Shaping a minibinder against a RimJ/RimL acetyltransferase

The surface this binder covers is a stretch of helix, a neighboring strand and several loops, along with the tail of the target chain. It mixes exposed hydrophobic side chains with charged ones and open backbone. The target is a RimJ/RimL family protein N-acetyltransferase from Micrococcales, and the binder is a helical miniprotein of 81 residues.

Target sequence: MGLPTAQRIVFREMTTADLDLVHSLLGDPQVMAFYPRPKTLEECALWIRRNRDSYAALGFGLWILEDLSGRFLGECGLILQDINGGKVEVGYHLSPSAQGRGYAAEAARACIEFAREKDIGDLIAIIDPANAASRAVALSAGMSWWRNEIVFGGQKEIYRIVLSASAVSFAT

Starting binder: WSEELLDLIRRVLKLAKRGDELRIRRVYYKIFRHVKKNGEDLTKVVDEVAKYLRKNSSKNKKELADRLYAFLRLFQYRRER

In silico complex, binder last:
């Protein structure tokens, strides 16, 4: 089984058939409030392709989240970032109707356990300083502030969790 | 190719004989960092390395090359989500 597991959430891989669903999430200005702009439909298609390439290359990516009745919740998963010698980031975006119910924290914890099982030595979260909700999720999942860093053209807070005693970057 | 790149390619071949999938993935990331740092044409180098792997691996020739191309595509996407 190559997917995270959680109590209320089912993870599944994105496919090209998910384009409108992914766009309903990442094209939403409310969801993307701390990003330069919401994604266009074309950018969502590229996002799906990137995640499918990531599943093939690495065995992880951002996954579609559904509740137990099959209702779409958003996305959460792991992404290899070419920063600090290659760090794996946990990322999460929830639809507005799913927010405020603990789903992001539950999904993030599931991704952390998945990373531990795959011998990934640490994880980071890259958080806009103004995004208190994302920070709260990272803290609730057991991550702690690590450093501030200029990433993606702006100042970000980097949260981190160490998963093994000899935690090293993906490149080491 | 540089000495460092040759060493990384040799390591892929050794790891492929053992079937060590995780470490092959990490070596592929190191290859991309090396090529990027030296300002080389990433697509050209990846094509050359993929051809070399197909000629010089005893097993999993297609899988090794396909995975290297998947790594190439990952680092051609826009960095910010």
């Amino acid at each position: 089984m190559g997917l995270p597991t959680a109590q209320r959430i089912v993870f599944r891989e994105m496919t090209t058939a998910d384009l409108d669903l992914v766009h309903s999430l990442l094209g939403d200005p409310q969801v993307m409030a701390f990003y330069p702009r919401p994604k266009t439909l074309e950018e969502c298609a590229l996002w799906i392709r990137r995640n499918r390439d990531s599943y093939a290359a690495l065995g992880f990516g951002l996954w579609i989240l559904e509740d137990l009745s099959g209702r779409f919740l958003g996305e959460c998963g792991l992404i290899l970032q070419d920063i600090n010698g290659g760090k794996v980031e946990v990322g999460y975006h929830l639809s507005p109707s799913a927010q405020g119910r603990g789903y992001a924290a539950e999904a993030a914890r599931a991704c952390i356990e998945f990373a531990r099982e795959k011998d990934i030595g640490d994880l980071i979260a890259i958080i806009d300083p103004a995004n208190a909700a994302s920070r709260a999720v990272a803290l609730s999942a057991g991550m702690s502030w690590w450093r501030n860093e200029i990433v993606f053209g702006g100042q970000k807070e980097i949260y981190r969790i160490v998963l093994s005693a000899s935690a090293v970057s993906f490149a080491t | 190719w540089s000495e460092e790149l040759l060493d990384l390619i040799r390591r892929v071949l050794k790891l492929a004989k053992r079937g060590d999938e995780l470490r092959i993935r990490r070596v592929y990331y190191k290859i991309f960092r090396h090529v990027k740092k030296n300002g080389e044409d990433l697509t050209k180098v990846v094509d050359e390395v993929a051809k070399y792997l197909r000629k010089n691996s005893s097993k999993n020739k297609k899988e090794l090359a396909d995975r290297l191309y998947a790594f190439l595509r990952l680092f051609q996407y826009r960095r910010e989500r």

Every structure and effect here comes from computation, and none has been confirmed by experiment. Each round makes a swap in the binder and compares it with the incumbent, the best design so far.

Problem: Evaluate how F71E, in the binder's fourth helix, affects the starting design.

Solution: It probably underperforms by a wide margin. Phe71 rests against the target's Ala57 and Leu58, and with glutamate the model cannot place the binder reliably. A likely reason is that this nonpolar patch offers a carboxylate nothing to replace the water it must shed.

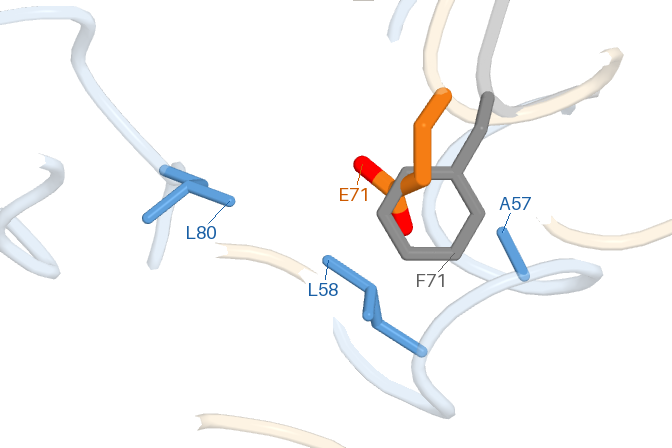
F71E near the target's Ala57, Leu58 and Leu80, with the old side chain gray, the new one orange and target residues blue. Throughout, dashed lines are the polar contacts of just the one model drawn; the description keeps to bonds found in a majority of the models.

Problem: Does Y29F, in the second helix, weaken or strengthen predicted binding?

Solution: Neither; it holds steady, and the incumbent stays. Tyr29 lies against the target's Leu80, Gly85, Gly86, Phe170 and Ala171, and hydrogen bonds to Asp82 and the Gly86 backbone. Phenylalanine gives up those bonds and settles against the target's Phe60, Leu80 and Val88. Fresh hydrophobic contact may offset the missing hydroxyl.

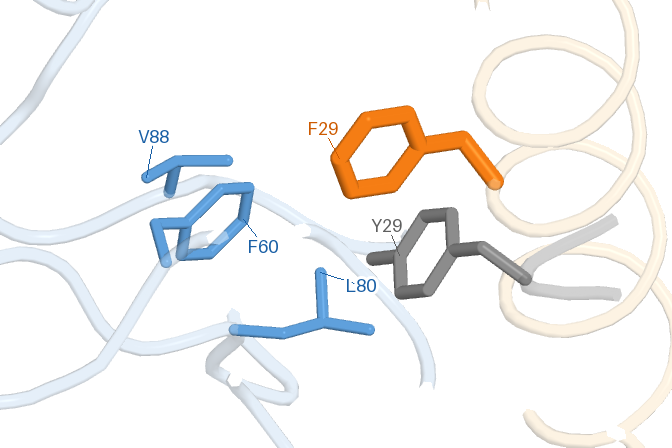
Y29F with the target's Phe60, Leu80 and Val88, the old binder overlaid on the new pose.

Problem: Evaluate F71L: is it predicted to be a better binder, a worse one, or equivalent?

Solution: Worse. Leucine still touches the target's Ala57 but misses Leu58. The binder shifts, picking up some contacts elsewhere while its Tyr29 loses the hydrogen bond to the target's Asp82. Being hydrophobic seems insufficient here, and the ring's reach probably matters.

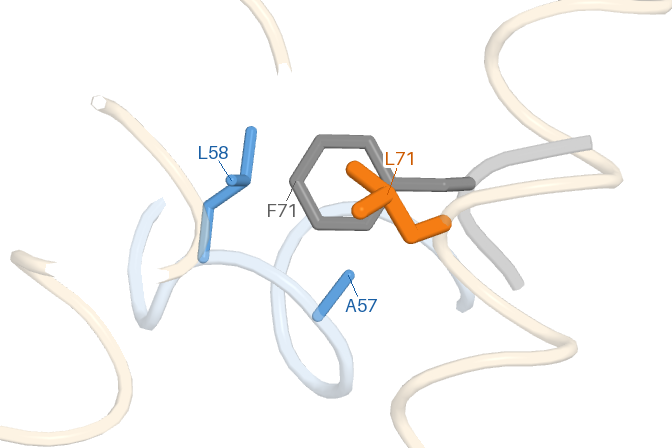
F71L beside the target's Ala57 and Leu58.

Problem: True or false: L74R, in the fourth helix, changes predicted binding very little.

Solution: False; it deteriorates sharply. Leu74 nestles among the target's Asp53, Ser54 and Leu58, and the arginine variant yields no trustworthy arrangement. Although an acid is nearby, a long charged side chain probably fits poorly in a space that suits leucine.

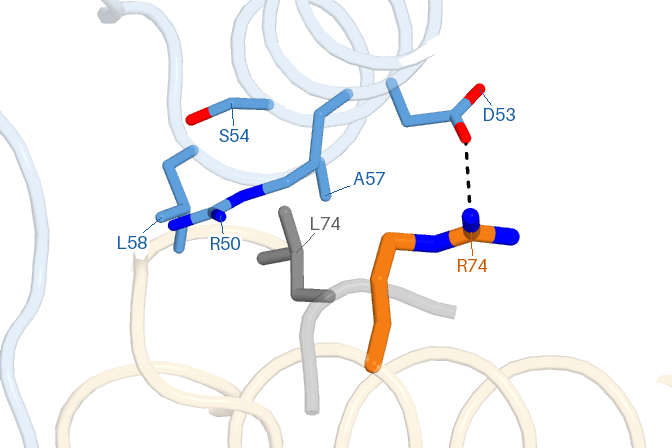
L74R with the target's Arg50, Asp53, Ser54, Ala57 and Leu58.

Problem: How does Y29N compare with the incumbent?

Solution: It probably underperforms. The docking becomes uncertain, so no new contacts can be read. Asparagine can form hydrogen bonds but lacks the broad face that Tyr29 lays on the target's Leu80 and Phe170. Since phenylalanine is tolerated, the ring looks more important than the polar group.

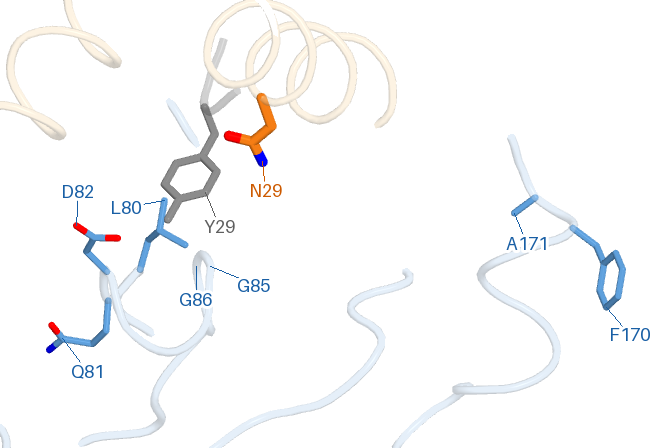
Y29N amid the target's Leu80, Asp82, Gly85, Gly86, Phe170 and Ala171.

Problem: Does K30Q, in the second helix, weaken or strengthen predicted binding?

Solution: It strengthens it greatly, and this design becomes the incumbent. Lys30 touches the target's last residues, Ala171 and Thr172, and hydrogen bonds to their backbone. Glutamine keeps only the contact and bond with Ala171, while the binder's Ala70 gains contact with the target's Ala56. These modest changes do not explain so large a gain.

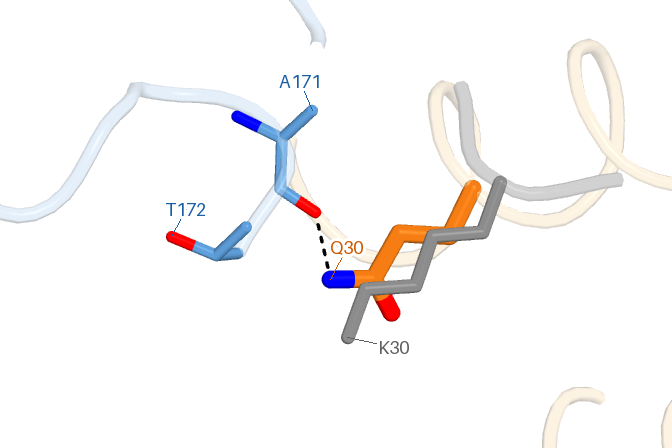
K30Q beside the target's Ala171 and Thr172.

Problem: Evaluate R81Y, at the binder's very end: better, worse or equivalent in the model?

Solution: Worse. In the incumbent, Arg81 forms a salt bridge with the target's Glu89, hydrogen bonds to Tyr35, and leans on Tyr35 and Phe152. Tyrosine touches the target's Met32, Tyr35, Pro36 and Phe152 and bonds to the Arg37 backbone. That extra packing apparently cannot repay the lost charge pair, or the contacts that the binder's Arg26 loses with the target's Asp119 and Phe170.

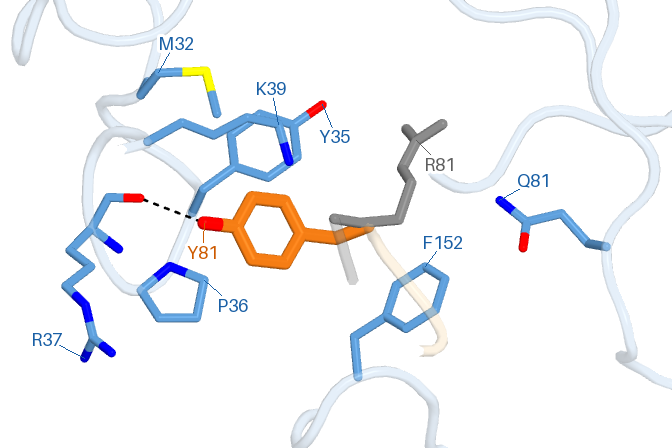
R81Y with the target's Met32, Tyr35, Pro36, Arg37 and Phe152.

Problem: True or false: R73W, in the fourth helix, leaves predicted binding nearly unchanged.

Solution: False; it falls steeply. Arg73 lies against the target's Asp53 and forms a salt bridge with it. With tryptophan, no dependable pose emerges. The swap removes the complementary charge and adds a rigid, bulky ring, and either could be responsible.

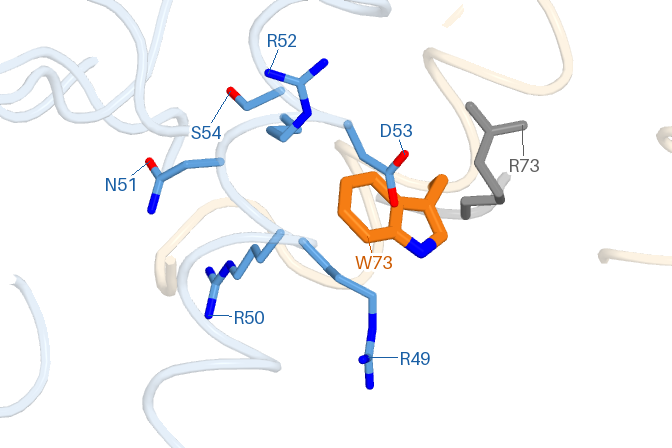
R73W near the target's Arg49 through Ser54, the variant overlaid on the earlier design's pose.

Problem: Evaluate how K36S, in the second helix, affects this binder.

Solution: It probably falls far below the incumbent. Lys36 makes a salt bridge with the target's Asp82. Serine still hydrogen bonds to that acid, but the binder moves, and its Tyr29 loses hold of the target's Asp82 and Gly86. Lysine's charge and length may both help set the helix in place.

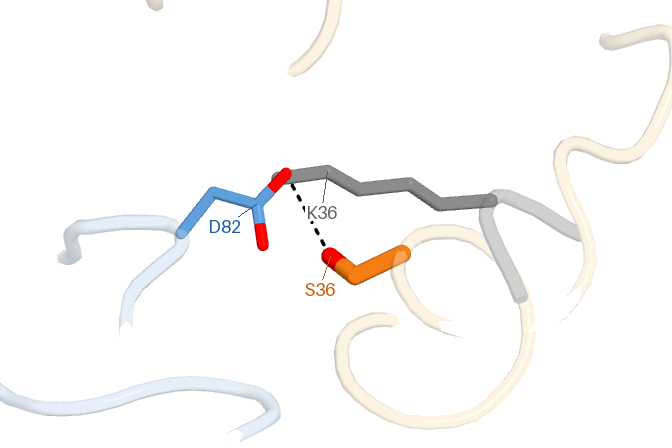
K36S with the target's Asp82, the old binder overlaid on the new pose.

Problem: Does R25V, also in the second helix, weaken or strengthen predicted binding?

Solution: It strengthens it, and the new incumbent carries K30Q+R25V. Arg25 touches the target's Met1 and Leu58 and bonds to the Leu58 backbone. Valine sits against the target's Leu58 and Phe170, a greasy setting that plausibly prefers a compact nonpolar group. The binder's Arg67 also gains hydrogen bonds to the backbone of the target's Ala56 and Ala57, so part of the benefit may be indirect.

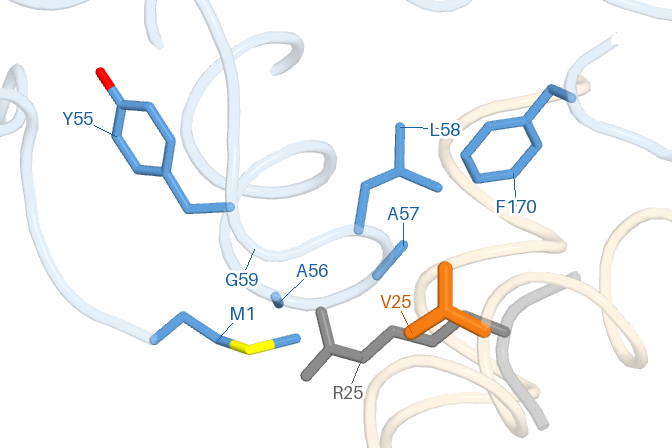
R25V with the target's Met1, Ala56, Ala57, Leu58 and Phe170.

Problem: Is R78N, in the binder's tail, expected to be better, worse or equivalent?

Solution: Equivalent, so it is not kept. Both residues hydrogen bond to the target's Arg50 through their own backbone, which probably explains why the side chain makes little difference.

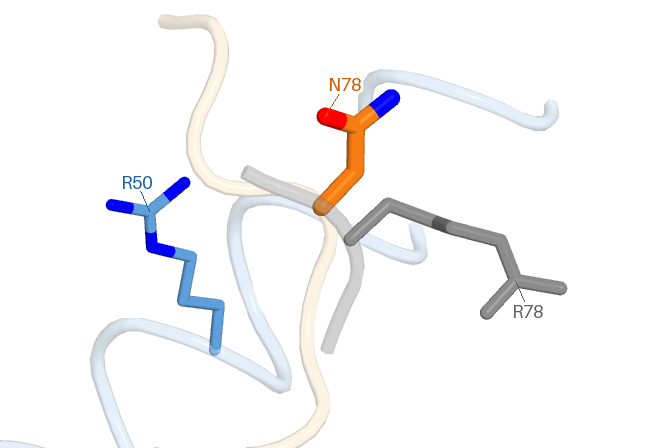
R78N beside the target's Arg50.

Problem: True or false: L74V changes predicted binding very little.

Solution: False; it deteriorates. Leu74 now touches the target's Ser54 and Leu58, whereas valine touches Asp53 and Ser54 and falls short of Leu58. The binder's Ala70 also loses the target's Ala56. Taken with the arginine result, this suggests the site needs a nonpolar side chain of sufficient length.

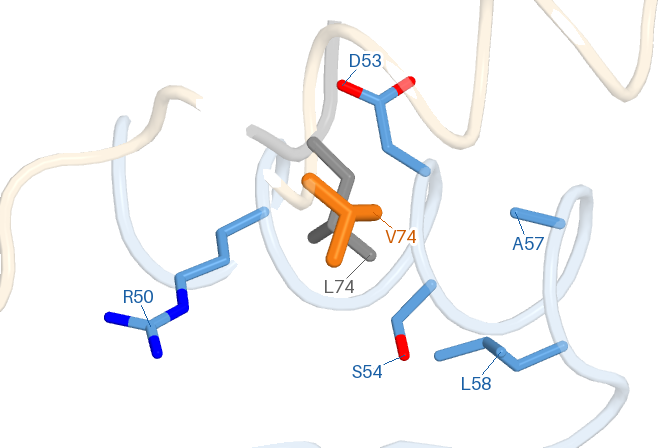
L74V with the target's Arg50, Asp53, Ser54, Ala57 and Leu58.

Problem: Evaluate how Y77A, just past the fourth helix, compares with the incumbent.

Solution: It probably underperforms. Tyr77 stretches across the target's Leu46, Arg50 and Asp53 and hydrogen bonds to Asp53. Alanine offers only a bond from its backbone to Arg50. Ring and hydroxyl disappear together, so their contributions cannot be separated.

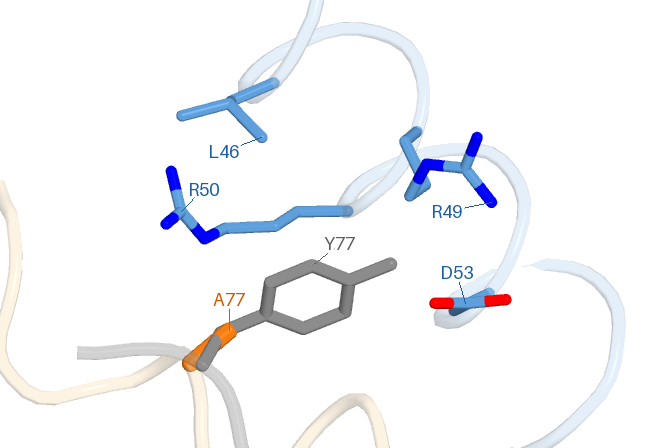
Y77A near the target's Leu46, Arg49, Arg50 and Asp53.

Problem: Does A70T, in the fourth helix, weaken or strengthen predicted binding?

Solution: It weakens it. Ala70 sits against the target's Ala56 and Ala57, while threonine touches Asp53 and Ala57 and lets go of Ala56. The helices approach closely here, so a branched side chain may spoil the fit. Threonine is also less comfortable in a helix than alanine.

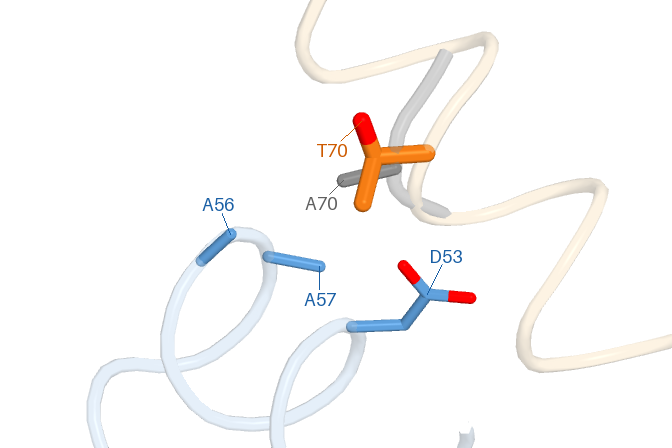
A70T with the target's Asp53, Ala56 and Ala57.

Problem: Evaluate R79Q, in the tail: better, worse or equivalent in the model?

Solution: Equivalent, and the incumbent stays. Arg79 only grazes the target's Phe152, and glutamine brushes Gln81 and Phe152 just as lightly. The charge seems to have little to do here.

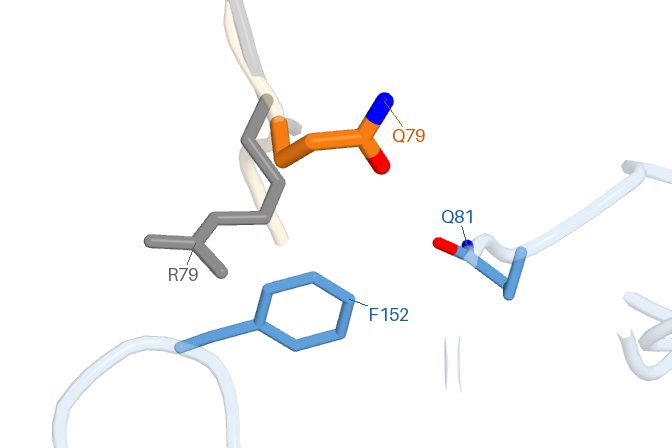
R79Q near the target's Gln81 and Phe152.

Problem: True or false: Q30R changes predicted binding very little.

Solution: True, so glutamine stays. Arginine keeps the contact with the target's Ala171 but loses the hydrogen bond to its backbone, which suggests that bond is dispensable. Because arginine is positive too, the earlier gain from replacing lysine is hard to attribute to removing charge.

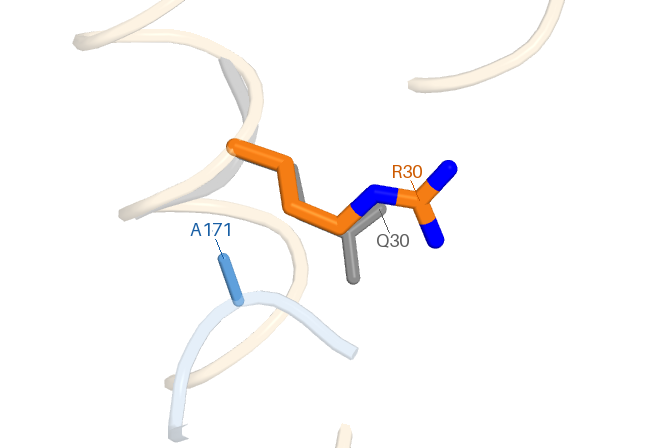
Q30R beside the target's Ala171.

Problem: Evaluate how E80D, in the tail, affects this binder.

Solution: It probably matches the incumbent and is not adopted. Either acid merely skims the target's Arg50 and Phe152. Shortening so peripheral a side chain while keeping its charge appears to disturb little.

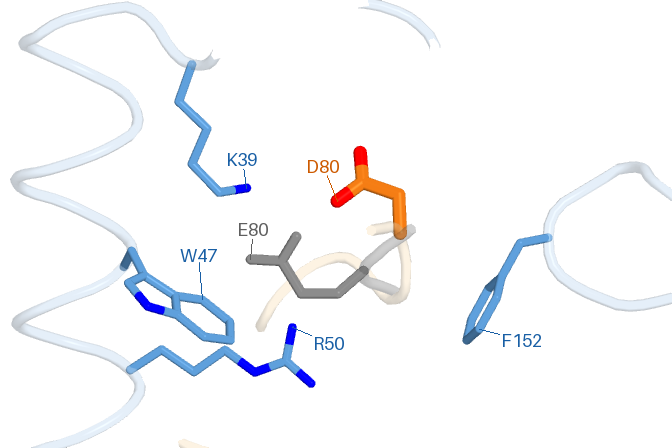
E80D with the target's Lys39, Trp47, Arg50 and Phe152.

The best design overall is R25V+K30Q. It is predicted to bind far better than the starting design, with a confidently modelled interface.

Final binder: WSEELLDLIRRVLKLAKRGDELRIVRVYYQIFRHVKKNGEDLTKVVDEVAKYLRKNSSKNKKELADRLYAFLRLFQYRRER

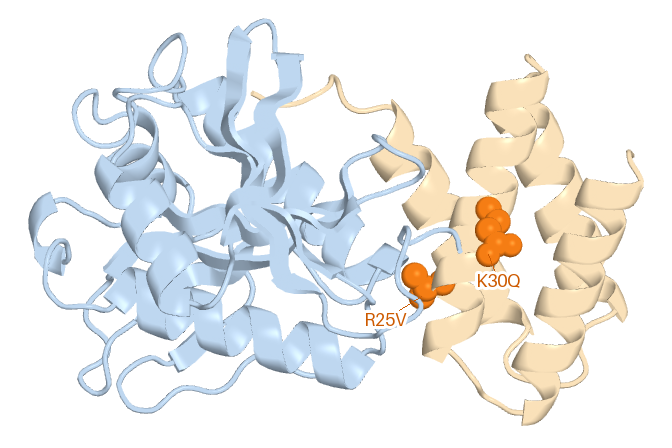
The final complex, with the target pale blue, the binder pale orange and the side chains that differ from the start shown as orange spheres.

What does this target want? The predictions favor nonpolar cover for its Ala56, Ala57 and Leu58 patch, supplied by the binder's small Ala70, aromatic Phe71, full-length Leu74 and compact Val25, which also meets the target's Phe170. They favor a ring at binder position 29, either tyrosine or phenylalanine, over the target's Leu80, and the binder's Tyr77 lying along the target helix.

Around that core, they favor long positive side chains facing the target's acids, with the binder's Arg73 at Asp53 and its Lys36 at Asp82. Arginine also fares better than tyrosine at binder position 81, although its salt bridge is absent from the final model. At binder position 30, glutamine beats lysine and arginine does about as well as glutamine, for reasons that remain unclear. Binder positions 78 to 80 tolerate the swaps tried.

The predictions argue against putting charge at binder positions 71 or 74, shrinking the side chains that reach the target's Leu58 from those positions, removing the rings at 29 or 77, enlarging Ala70, or giving up the salt bridges to the target's Asp53 and Asp82.